User: The target is bacterial diacylglycerol kinase.

Target sequence: MSEFEQATVVASRGDGTYDAAIVEGWDIAGNANGGYLIALAARAMTDAVERPPLSITAHYLSPGKVGPVTIDVDVVRAGRRMAVVRSTVASPEHGPVMALLGTFADQPAPEDAGPSVIAAAPPELPPIEQCVPAGPPVGMNDSGFGQRVVCSYHPDDTGFRSGNPTGTAVMRGWFEFADGTDVDAFGLLVALDAFAPVCFNREEFPPSWAPTLELTAHVRESPAPGPLRCVFRSRFIQNGMFEEDGEIWDSRGVLVAQSRQLALIPKPA

Starting nanobody: QVQLQESGGGLVQAGGSLRLSCAVSGITFSDLTLYWYRQAPGKQRELVAIILFNGATVYADSAKGRFTISRDNTKNTVYLQMDNLKPEDTAVYYCNAVRGLDNYWGQGTQVTVSS

Backbone model:
């Protein structure tokens, strides 16, 4: 089993509840990565309906601390192709962590897919070896979320790391799991929340904690093997909040995931 | 009344082995997901290993390849086999049992690894 598969193990109790844990190494200073939490819950939701995620909305209730969680799963409606599922992740020690609602469905067979219109293209990126990896923080060898994923940023988008924000709230890059595991539908949920907040490339928003309130993810296709092309952008920063939209494209140039989140702007230092 | 009783701690030379036990009473053991945590002086408590009620196991990076969690539902006991012990494994080890939102802790057992 890959590191990601091990970190997202769930066990059904047979009554719509699941035992799970927030695992060390998928956190940032003891607080679980938001995409990892969504993926953990999605494992249980998929188990309950035997269908992969298509669309998930998650509301973050409190920081996810390393340790045990219970995942409650309620099948709201199960049709022939699609199921609507809601879920809550809760810690016995720290209370509710996340509330989710999603639609779960198999991808249609190619002959049943109907016409396609793709009015966008993958982001232009240098080869991954010419991009700037944002692995573990400089000078640290410790475990943590940065040891599990590698986001390799377009060289022009890294100004936020050196105190020279680019002036545009956009970040492009490659996503991969550090252990070389291929990204699946659950891994896309991690990838959608793996990059730094794009607002950090604006002078008004120096890097600091920028908590997500809500993230909606759409899983559009199963990714082909290989690193994923990602682009994230914010266009509307107002009233102490920002949206961030994401697109993920696979090695075939196929759109495999989309997201939108609403987050609080980082607090001044 | 639910009780968790750890045993098997002690002093051991680096490279040695210990087997910790945690006996559980007052609750249906087969329903529990069981955890081993440890806490060194002045440090935060950290997770070491998990065994889910269905027998699936998860390990912290520091424990992988050296520690093995297991359970015996007939004895209502969870174990931590610790091999190739290092001085940095010195800590109080705690048993933790969870069912849904019910959360039970033992009082801990000291493990000391000398160089």
């Amino acid at each position: 089993m890959s590191e990601f598969e091990q970190a997202t193990v769930v066990a059904s109790r047979g009554d719509g509840t699941y035992d799970a844990a927030i695992v060390e190494g998928w956190d940032i200073a003891g607080n679980a990565n938001g995409g990892y939490l969504i993926a953990l819950a999605a494992r249980a939701m998929t188990d309950a309906v035997e269908r992969p995620p298509l669309s998930i909305t998650a509301h973050y209730l409190s920081p996810g601390k390393v340790g045990p969680v219970t995942i409650d799963v309620d099948v709201v409606r199960a049709g022939r192709r699609m199921a609507v599922v809601r879920s809550t992740v809760a810690s016995p020690e720290h209370g509710p962590v996340m509330a989710l609602l999603g639609t779960f469905a198999d991808q249609p067979a190619p002959e049943d897919a109907g016409p396609s219109v793709i009015a966008a293209a993958p982001p232009e990126l240098p080869p991954i070896e010419q991009c700037v990896p944002a692995g573990p923080p400089v000078g640290m060898n410790d475990s943590g979320f940065g040891q599990r994923v590698v986001c390799s940023y377009h060289p022009d988008d890294t100004g936020f790391r050196s105190g020279n924000p680019t002036g545009t709230a956009v970040m492009r890059g490659w996503f991969e799991f550090a252990d070389g595991t291929d990204v699946d539908a659950f891994g896309l949920l991690v990838a959608l929340d793996a990059f730094a907040p794009v607002c950090f490339n604006r002078e008004e928003f120096p890097p600091s904690w920028a908590p997500t309130l809500e993230l909606t993810a759409h899983v559009r296709e199963s990714p082909a093997p290989g690193p994923l092309r990602c682009v994230f952008r914010s266009r509307f920063i107002q009233n102490g909040m920002f949206e961030e939209d994401g697109e993920i494209w696979d090695s075939r140039g196929v759109l495999v995931a989309q997201s939108r989140q609403l987050a609080l702007i980082p607090k001044p230092a | 009344q639910v009780q968790l009783q750890e045993s098997g701690g002690g002093l051991v030379q680096a490279g040695g082995s210990l087997r910790l036990s945690c006996a559980v009473s007052g609750i249906t053991f087969s329903d529990l997901t069981l955890y081993w945590y440890r806490q060194a002086p002045g440090k935060q408590r950290e997770l070491v290993a998990i065994i889910l009620f269905n027998g699936a196991t998860v390990y912290a990076d520091s424990a992988k390849g050296r520690f093995t969690i297991s359970r015996d539902n007939t004895k209502n006991t969870v174990y931590l086999q610790m091999d190739n012990l290092k001085p940095e494994d010195t800590a109080v080890y705690y048993c933790n049992a969870v069912r849904g939102l019910d959360n039970y802790w033992g009082q801990g057992t000291q493990v000391t690894v000398s160089s």

Model: The structures and binding effects that follow may be plausible, but all are computed rather than measured.

User: So if I introduce D31N, numbering sequentially along the chain, does predicted binding go down?

Model: Yes, it drops. The binder's Asp31, in CDR1, makes a backbone hydrogen bond to the target's Arg13. With Asn31, the nanobody has no reliable modelled pose. Asparagine is nearly the same shape but neutral, so a negative charge near that arginine may matter. The starting design remains the current lead.

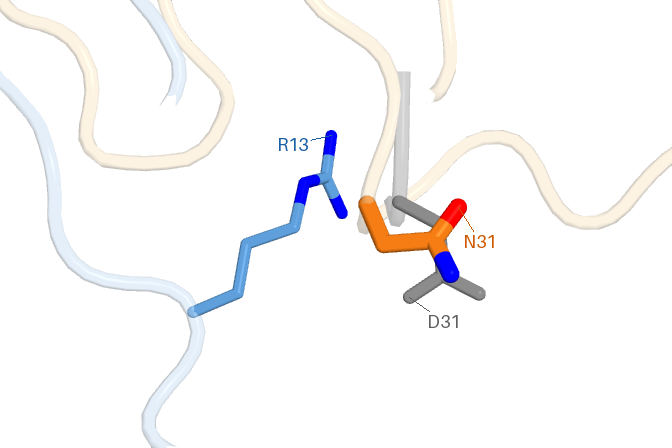
D31N near Arg13, overlaid on the earlier design's pose, with the old side chain gray, the new one orange and target residues blue. Dashes in these pictures mark polar contacts in a single prediction; some don't hold up in repeat predictions, and the text doesn't count them.

User: If we make V58I, do we lose predicted affinity?

Model: No, we gain it. The binder's Val58, in CDR2, rests against the target's Val23, and Ile58 keeps that contact. Isoleucine is branched like valine but one carbon larger, so it probably fills this hydrophobic spot more snugly. The V58I design becomes the current lead.

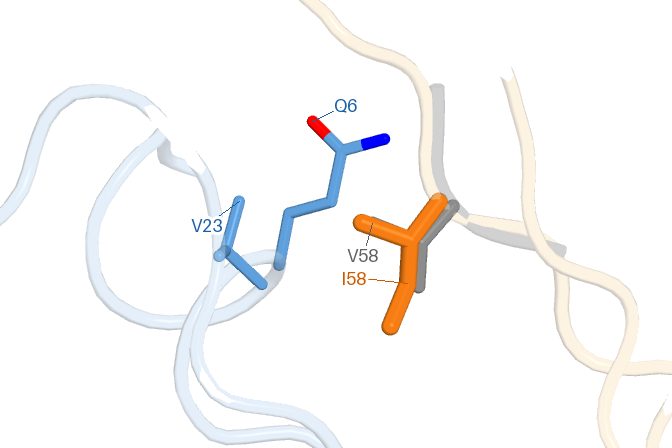
V58I with the target's Gln6 and Val23.

User: Does the L52R variant retain less predicted affinity for the target than the current lead?

Model: Yes, far less. Leu52 in CDR2 lies against the target's Ala11, whereas with Arg52 the binder cannot be placed with any confidence. A likely reason is that a charged group gives up water at a cost that this nonpolar contact cannot repay. Leu52 stays.

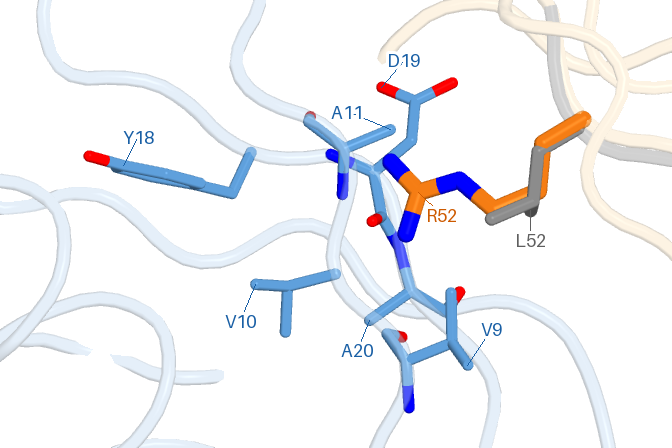
L52R overlaid on the earlier design's pose, near the target's Val9, Ala11, Asp19 and Ala20.

User: And if I introduce L52F there, is binding expected to go down?

Model: No, it goes up sharply. Phe52 keeps leucine's contact with the target's Ala11 and also reaches Val9, Asp19 and Ala20. The broad, uncharged ring seems to cover a surface that leucine leaves partly bare. L52F joins V58I in the current lead.

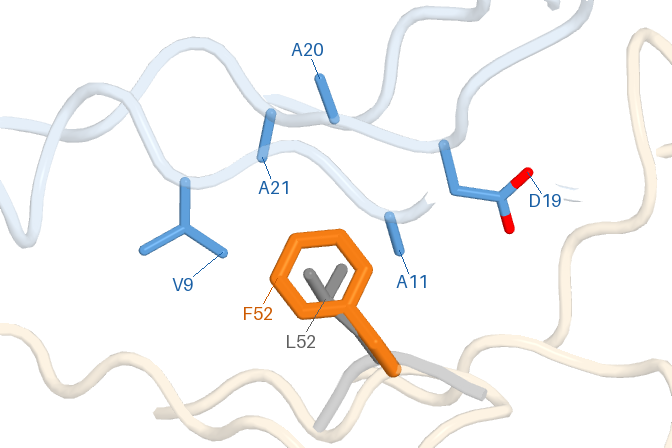
L52F among the target's Val9, Ala11, Asp19, Ala20 and Ala21.

User: If we make D31E, do we lose predicted affinity?

Model: No, it is roughly kept. Glu31 makes the same backbone hydrogen bond to the target's Arg13 as Asp31. Taken with the asparagine result, this suggests that charge matters more here than length, although the bond itself does not explain the preference. With no clear gain, Asp31 stays.

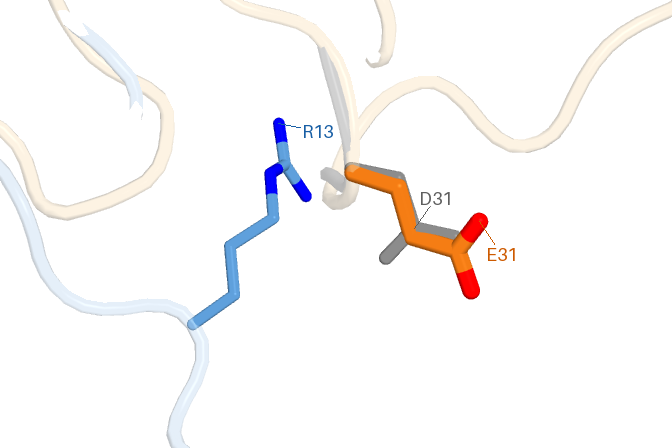
D31E beside the target's Arg13.

User: Does the F53Y variant retain less predicted affinity than the current lead?

Model: Yes, much less. Phe53 in CDR2 sits against the target's Ala11, Arg13 and Asp19. Tyr53 keeps those contacts, touches Ser12 and adds hydrogen bonds to the backbone of Ser12 and Arg13, so the contacts do not explain the loss. Perhaps burying a polar group here costs more than the new bonds return. We keep Phe53.

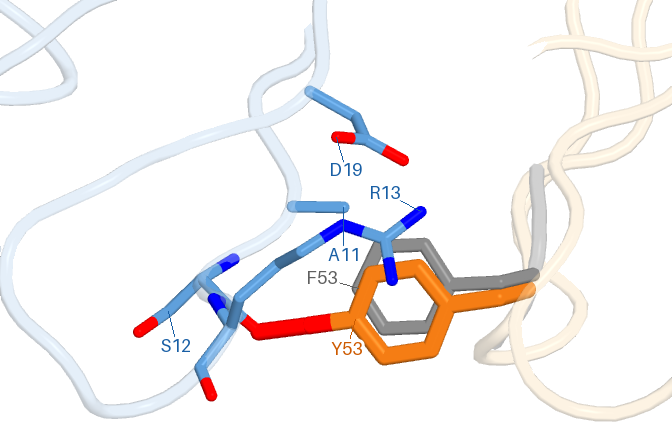
F53Y with the target's Ala11, Ser12, Arg13 and Asp19.

User: So if I introduce L101W, does modelled binding go down?

Model: Yes, it drops steeply. Leu101 in CDR3 nestles against the target's Thr70, Ala90 and Pro92. Trp101 still meets Ala90 and Pro92 but loses Thr70. The large, rigid indole probably cannot settle where the compact leucine fits, so the substitution is not kept.

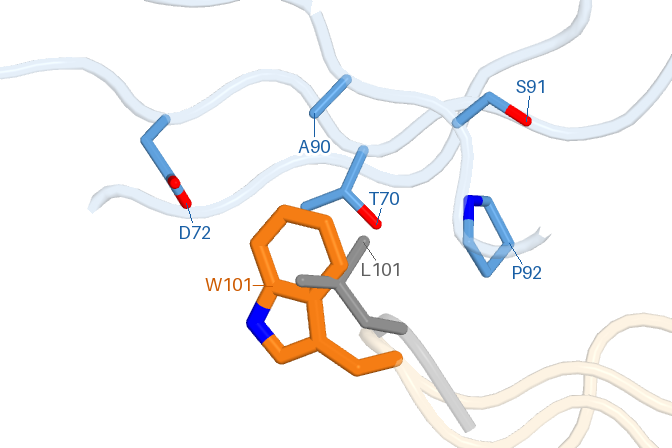
L101W near the target's Thr70, Ala90 and Pro92.

User: If we make R99P, do we lose predicted affinity?

Model: Yes, it falls a long way. Arg99 in CDR3 only grazes the target's Arg13, and Pro99 has no lasting contact with the target. The bigger changes are in neighbouring binder residues: Leu101 lets go of Thr70 and Ala90, and Asn103 loses Pro92, which Val98 now touches. Proline restricts the backbone and probably reshapes the loop. Arg99 stays.

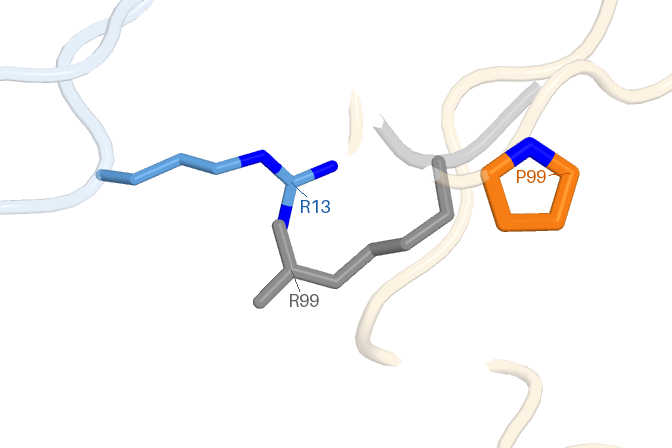
R99P with the target's Arg13.

User: Does the F52M variant retain less predicted affinity than the current lead?

Model: Yes, it retains less. Met52 still contacts the target's Ala11, Asp19 and Ala20, but misses Val9, which Phe52 reaches. Methionine is hydrophobic but slimmer and more flexible, and like leucine it seems to cover this patch less fully than the ring. The current lead keeps Phe52.

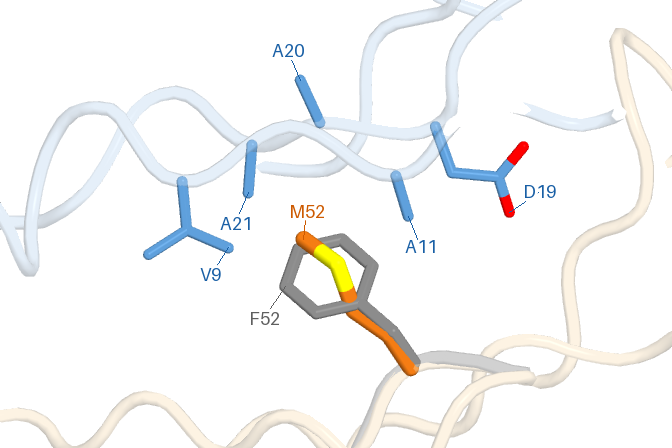
F52M among the target's Val9, Ala11, Asp19 and Ala20.

User: If I introduce Y35W, is binding expected to go down?

Model: No, it holds about steady. Tyr35, at the end of CDR1, leans on the target's Pro68. Trp35 does too and extends to Ala21 and Gly67, but the binder's framework Leu47 loses its contact with the target's Val66. The gain and loss may cancel, and Tyr35 stays.

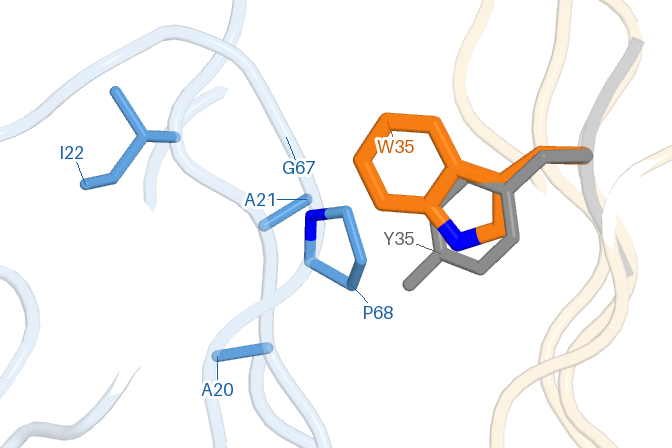
Y35W near the target's Ala21, Gly67 and Pro68.

User: If we make G100W, do we lose predicted affinity?

Model: Yes, it falls heavily. Gly100 in CDR3 only brushes the target's Thr70 and Pro92. Trp100 lies against Thr17 and makes a backbone hydrogen bond to Thr70, but the binder's Leu101 loses its own contact with Thr70. Fitting in the bulky ring may pull that leucine out of place. We keep Gly100.

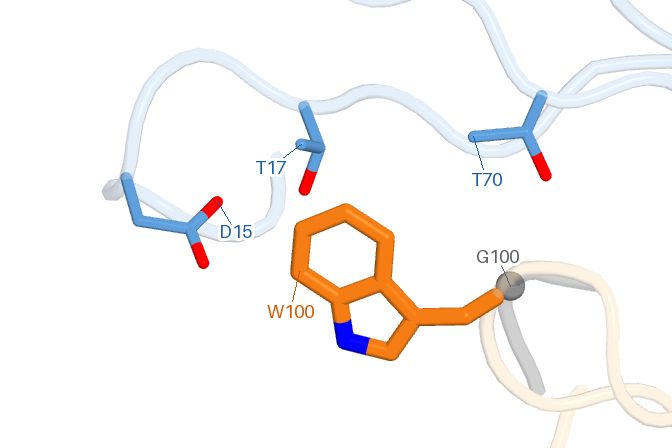
G100W with the target's Asp15, Thr17 and Thr70.

User: Does the T33S variant retain less predicted affinity than the current lead?

Model: No, it holds more. Thr33 in CDR1 hydrogen-bonds to the target's Asp19, and so does Ser33, so the contacts alone do not account for the gain. Serine keeps the hydroxyl and sheds a methyl group, which may ease crowding. T33S joins V58I and L52F in the current lead.

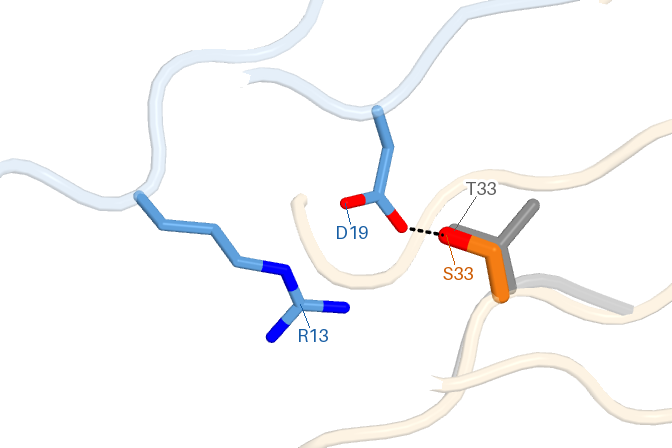
T33S beside the target's Arg13 and Asp19.

User: So if I introduce F53N, does predicted binding go down?

Model: Yes, it drops sharply. Phe53 in the current lead presses against the target's Ala11, Ser12, Arg13 and Asp19, while Asn53 hardly reaches them. The binder's Asn54 settles against Ala11, apparently without making up the difference. Since tyrosine also fares badly, the site seems to favor a ring with no polar group. Phe53 stays.

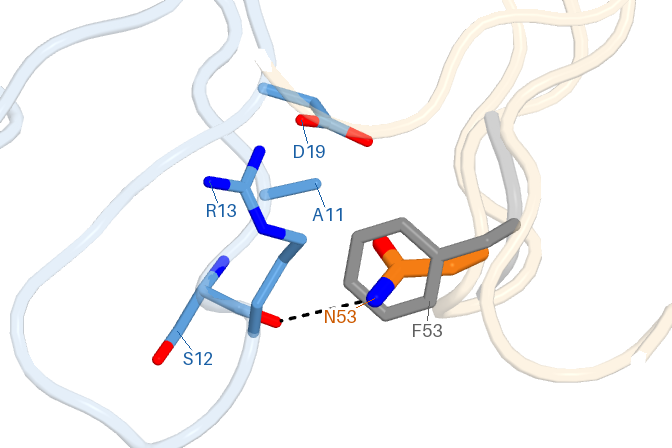
F53N with the target's Ala11, Ser12, Arg13 and Asp19.

User: If we make S33E, do we lose predicted affinity?

Model: Yes, a great deal. Ser33 hydrogen-bonds to the target's Asp19, and with Glu33 no dependable pose emerges. Glutamate would bring a longer, negative side chain up to another carboxylate, so repulsion and crowding are both plausible causes. The current lead keeps Ser33.

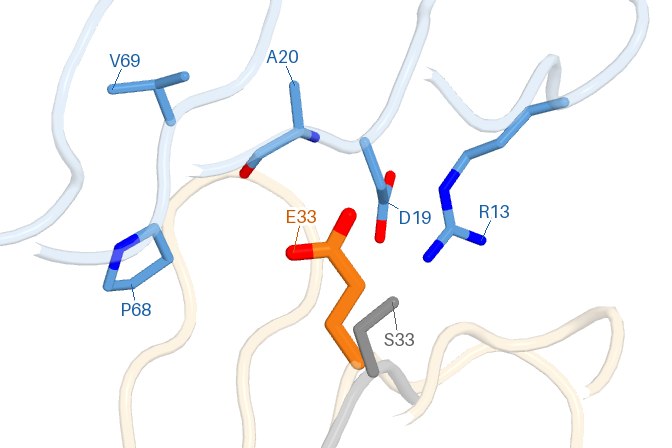
S33E overlaid on the earlier design's pose, near the target's Arg13, Asp19 and Pro68.

User: Does the N54K variant retain less predicted affinity than the current lead?

Model: Yes, it retains less. Asn54 in CDR2 just skims the target's Ala11, while Lys54 hydrogen-bonds to the backbone of Ser12. That new bond does not explain the decline, though pinning down a long, flexible, charged side chain may cost more than it earns. Asn54 stays.

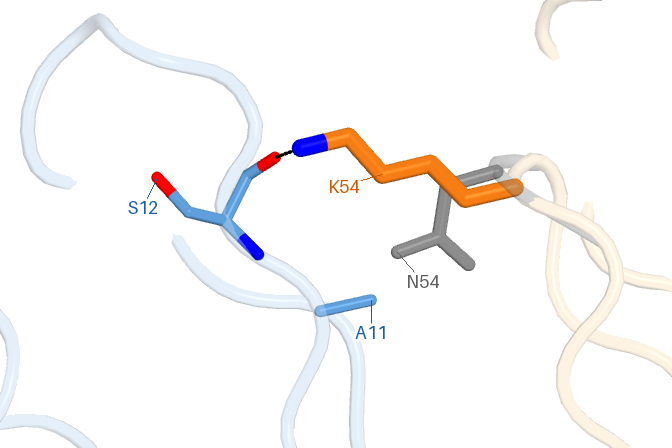
N54K beside the target's Ala11 and Ser12.

User: If I introduce G100R, does modelled binding go down?

Model: No, it holds roughly steady. Where Gly100 has only glancing contact with the target's Thr70 and Pro92, Arg100 forms a salt bridge with the target's Asp72. Unlike tryptophan, it leaves the contacts of the binder's Leu101 intact, perhaps because it can bend aside. The salt bridge may add little if water competes for both charges. We keep Gly100.

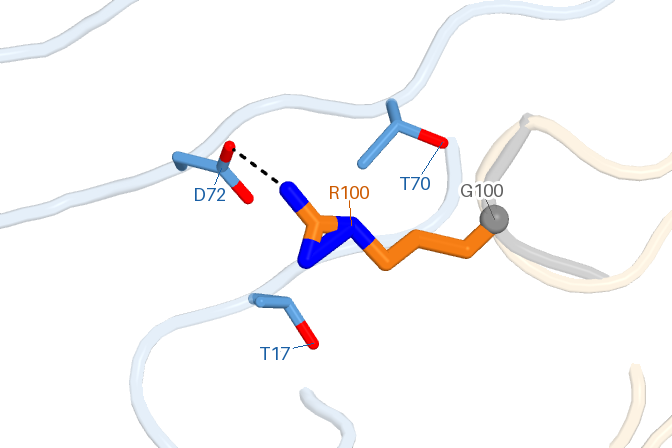
G100R with the target's Thr17, Thr70 and Asp72.

User: If we make Y35I, do we lose predicted affinity?

Model: No, it stays about the same. Ile35 rests on the target's Pro68 just as Tyr35 does. Tyrosine, tryptophan and isoleucine all fare similarly, which suggests that nonpolar contact with the proline is enough and a ring is optional. The current lead is unchanged.

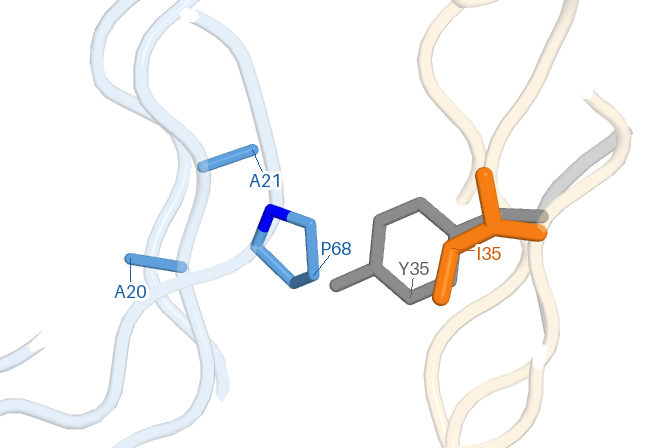
Y35I near the target's Ala20, Ala21 and Pro68.

User: Which design is best overall?

Model: The one carrying T33S, L52F and V58I. It has a confidently modelled interface and is predicted to bind far better than the starting nanobody, with L52F giving the largest step.

Its sequence is: QVQLQESGGGLVQAGGSLRLSCAVSGITFSDLSLYWYRQAPGKQRELVAIIFFNGATIYADSAKGRFTISRDNTKNTVYLQMDNLKPEDTAVYYCNAVRGLDNYWGQGTQVTVSS

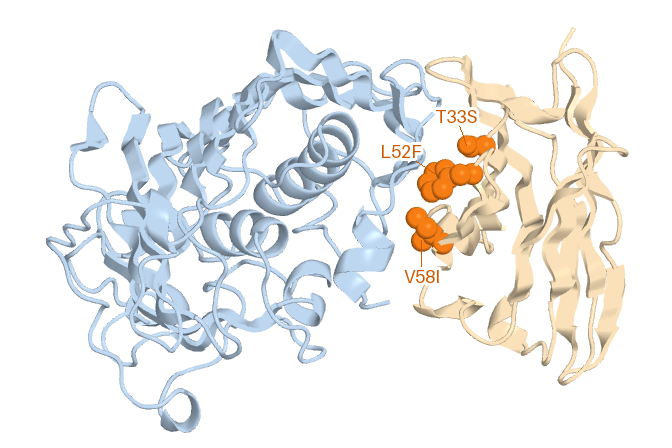
The whole final complex, with the target pale blue, the binder pale orange and the side chains that differ from the start as orange spheres.

User: What does this target want from a binder?

Model: The predictions favor nonpolar CDR2 side chains: Phe52 across the target's Val9, Ala11, Asp19 and Ala20, Phe53 against Ala11 through Arg13 and Asp19, and Ile58 on Val23 and Gln6. In CDR1, they favor an acidic residue at 31 near the target's Arg13, a small hydroxyl side chain at 33 for Asp19, and any of several hydrophobic shapes at 35 for Pro68. In CDR3, they favor a loop that seats Leu101 on the target's Thr70, Ala90 and Pro92.

The modelled framework also takes part, with salt bridges from the binder's Arg45 and Asp61 to the target's Glu93 and Arg148 respectively, though no substitution tests them.

The predictions argue against asparagine at binder position 31, glutamate at 33, arginine or slimmer hydrophobic residues at 52, polar groups at 53, lysine at 54, proline at 99 and tryptophan at 100 or 101. Here, an added hydrogen bond or salt bridge does not by itself raise predicted affinity; the gains come from refining contacts the binder already makes.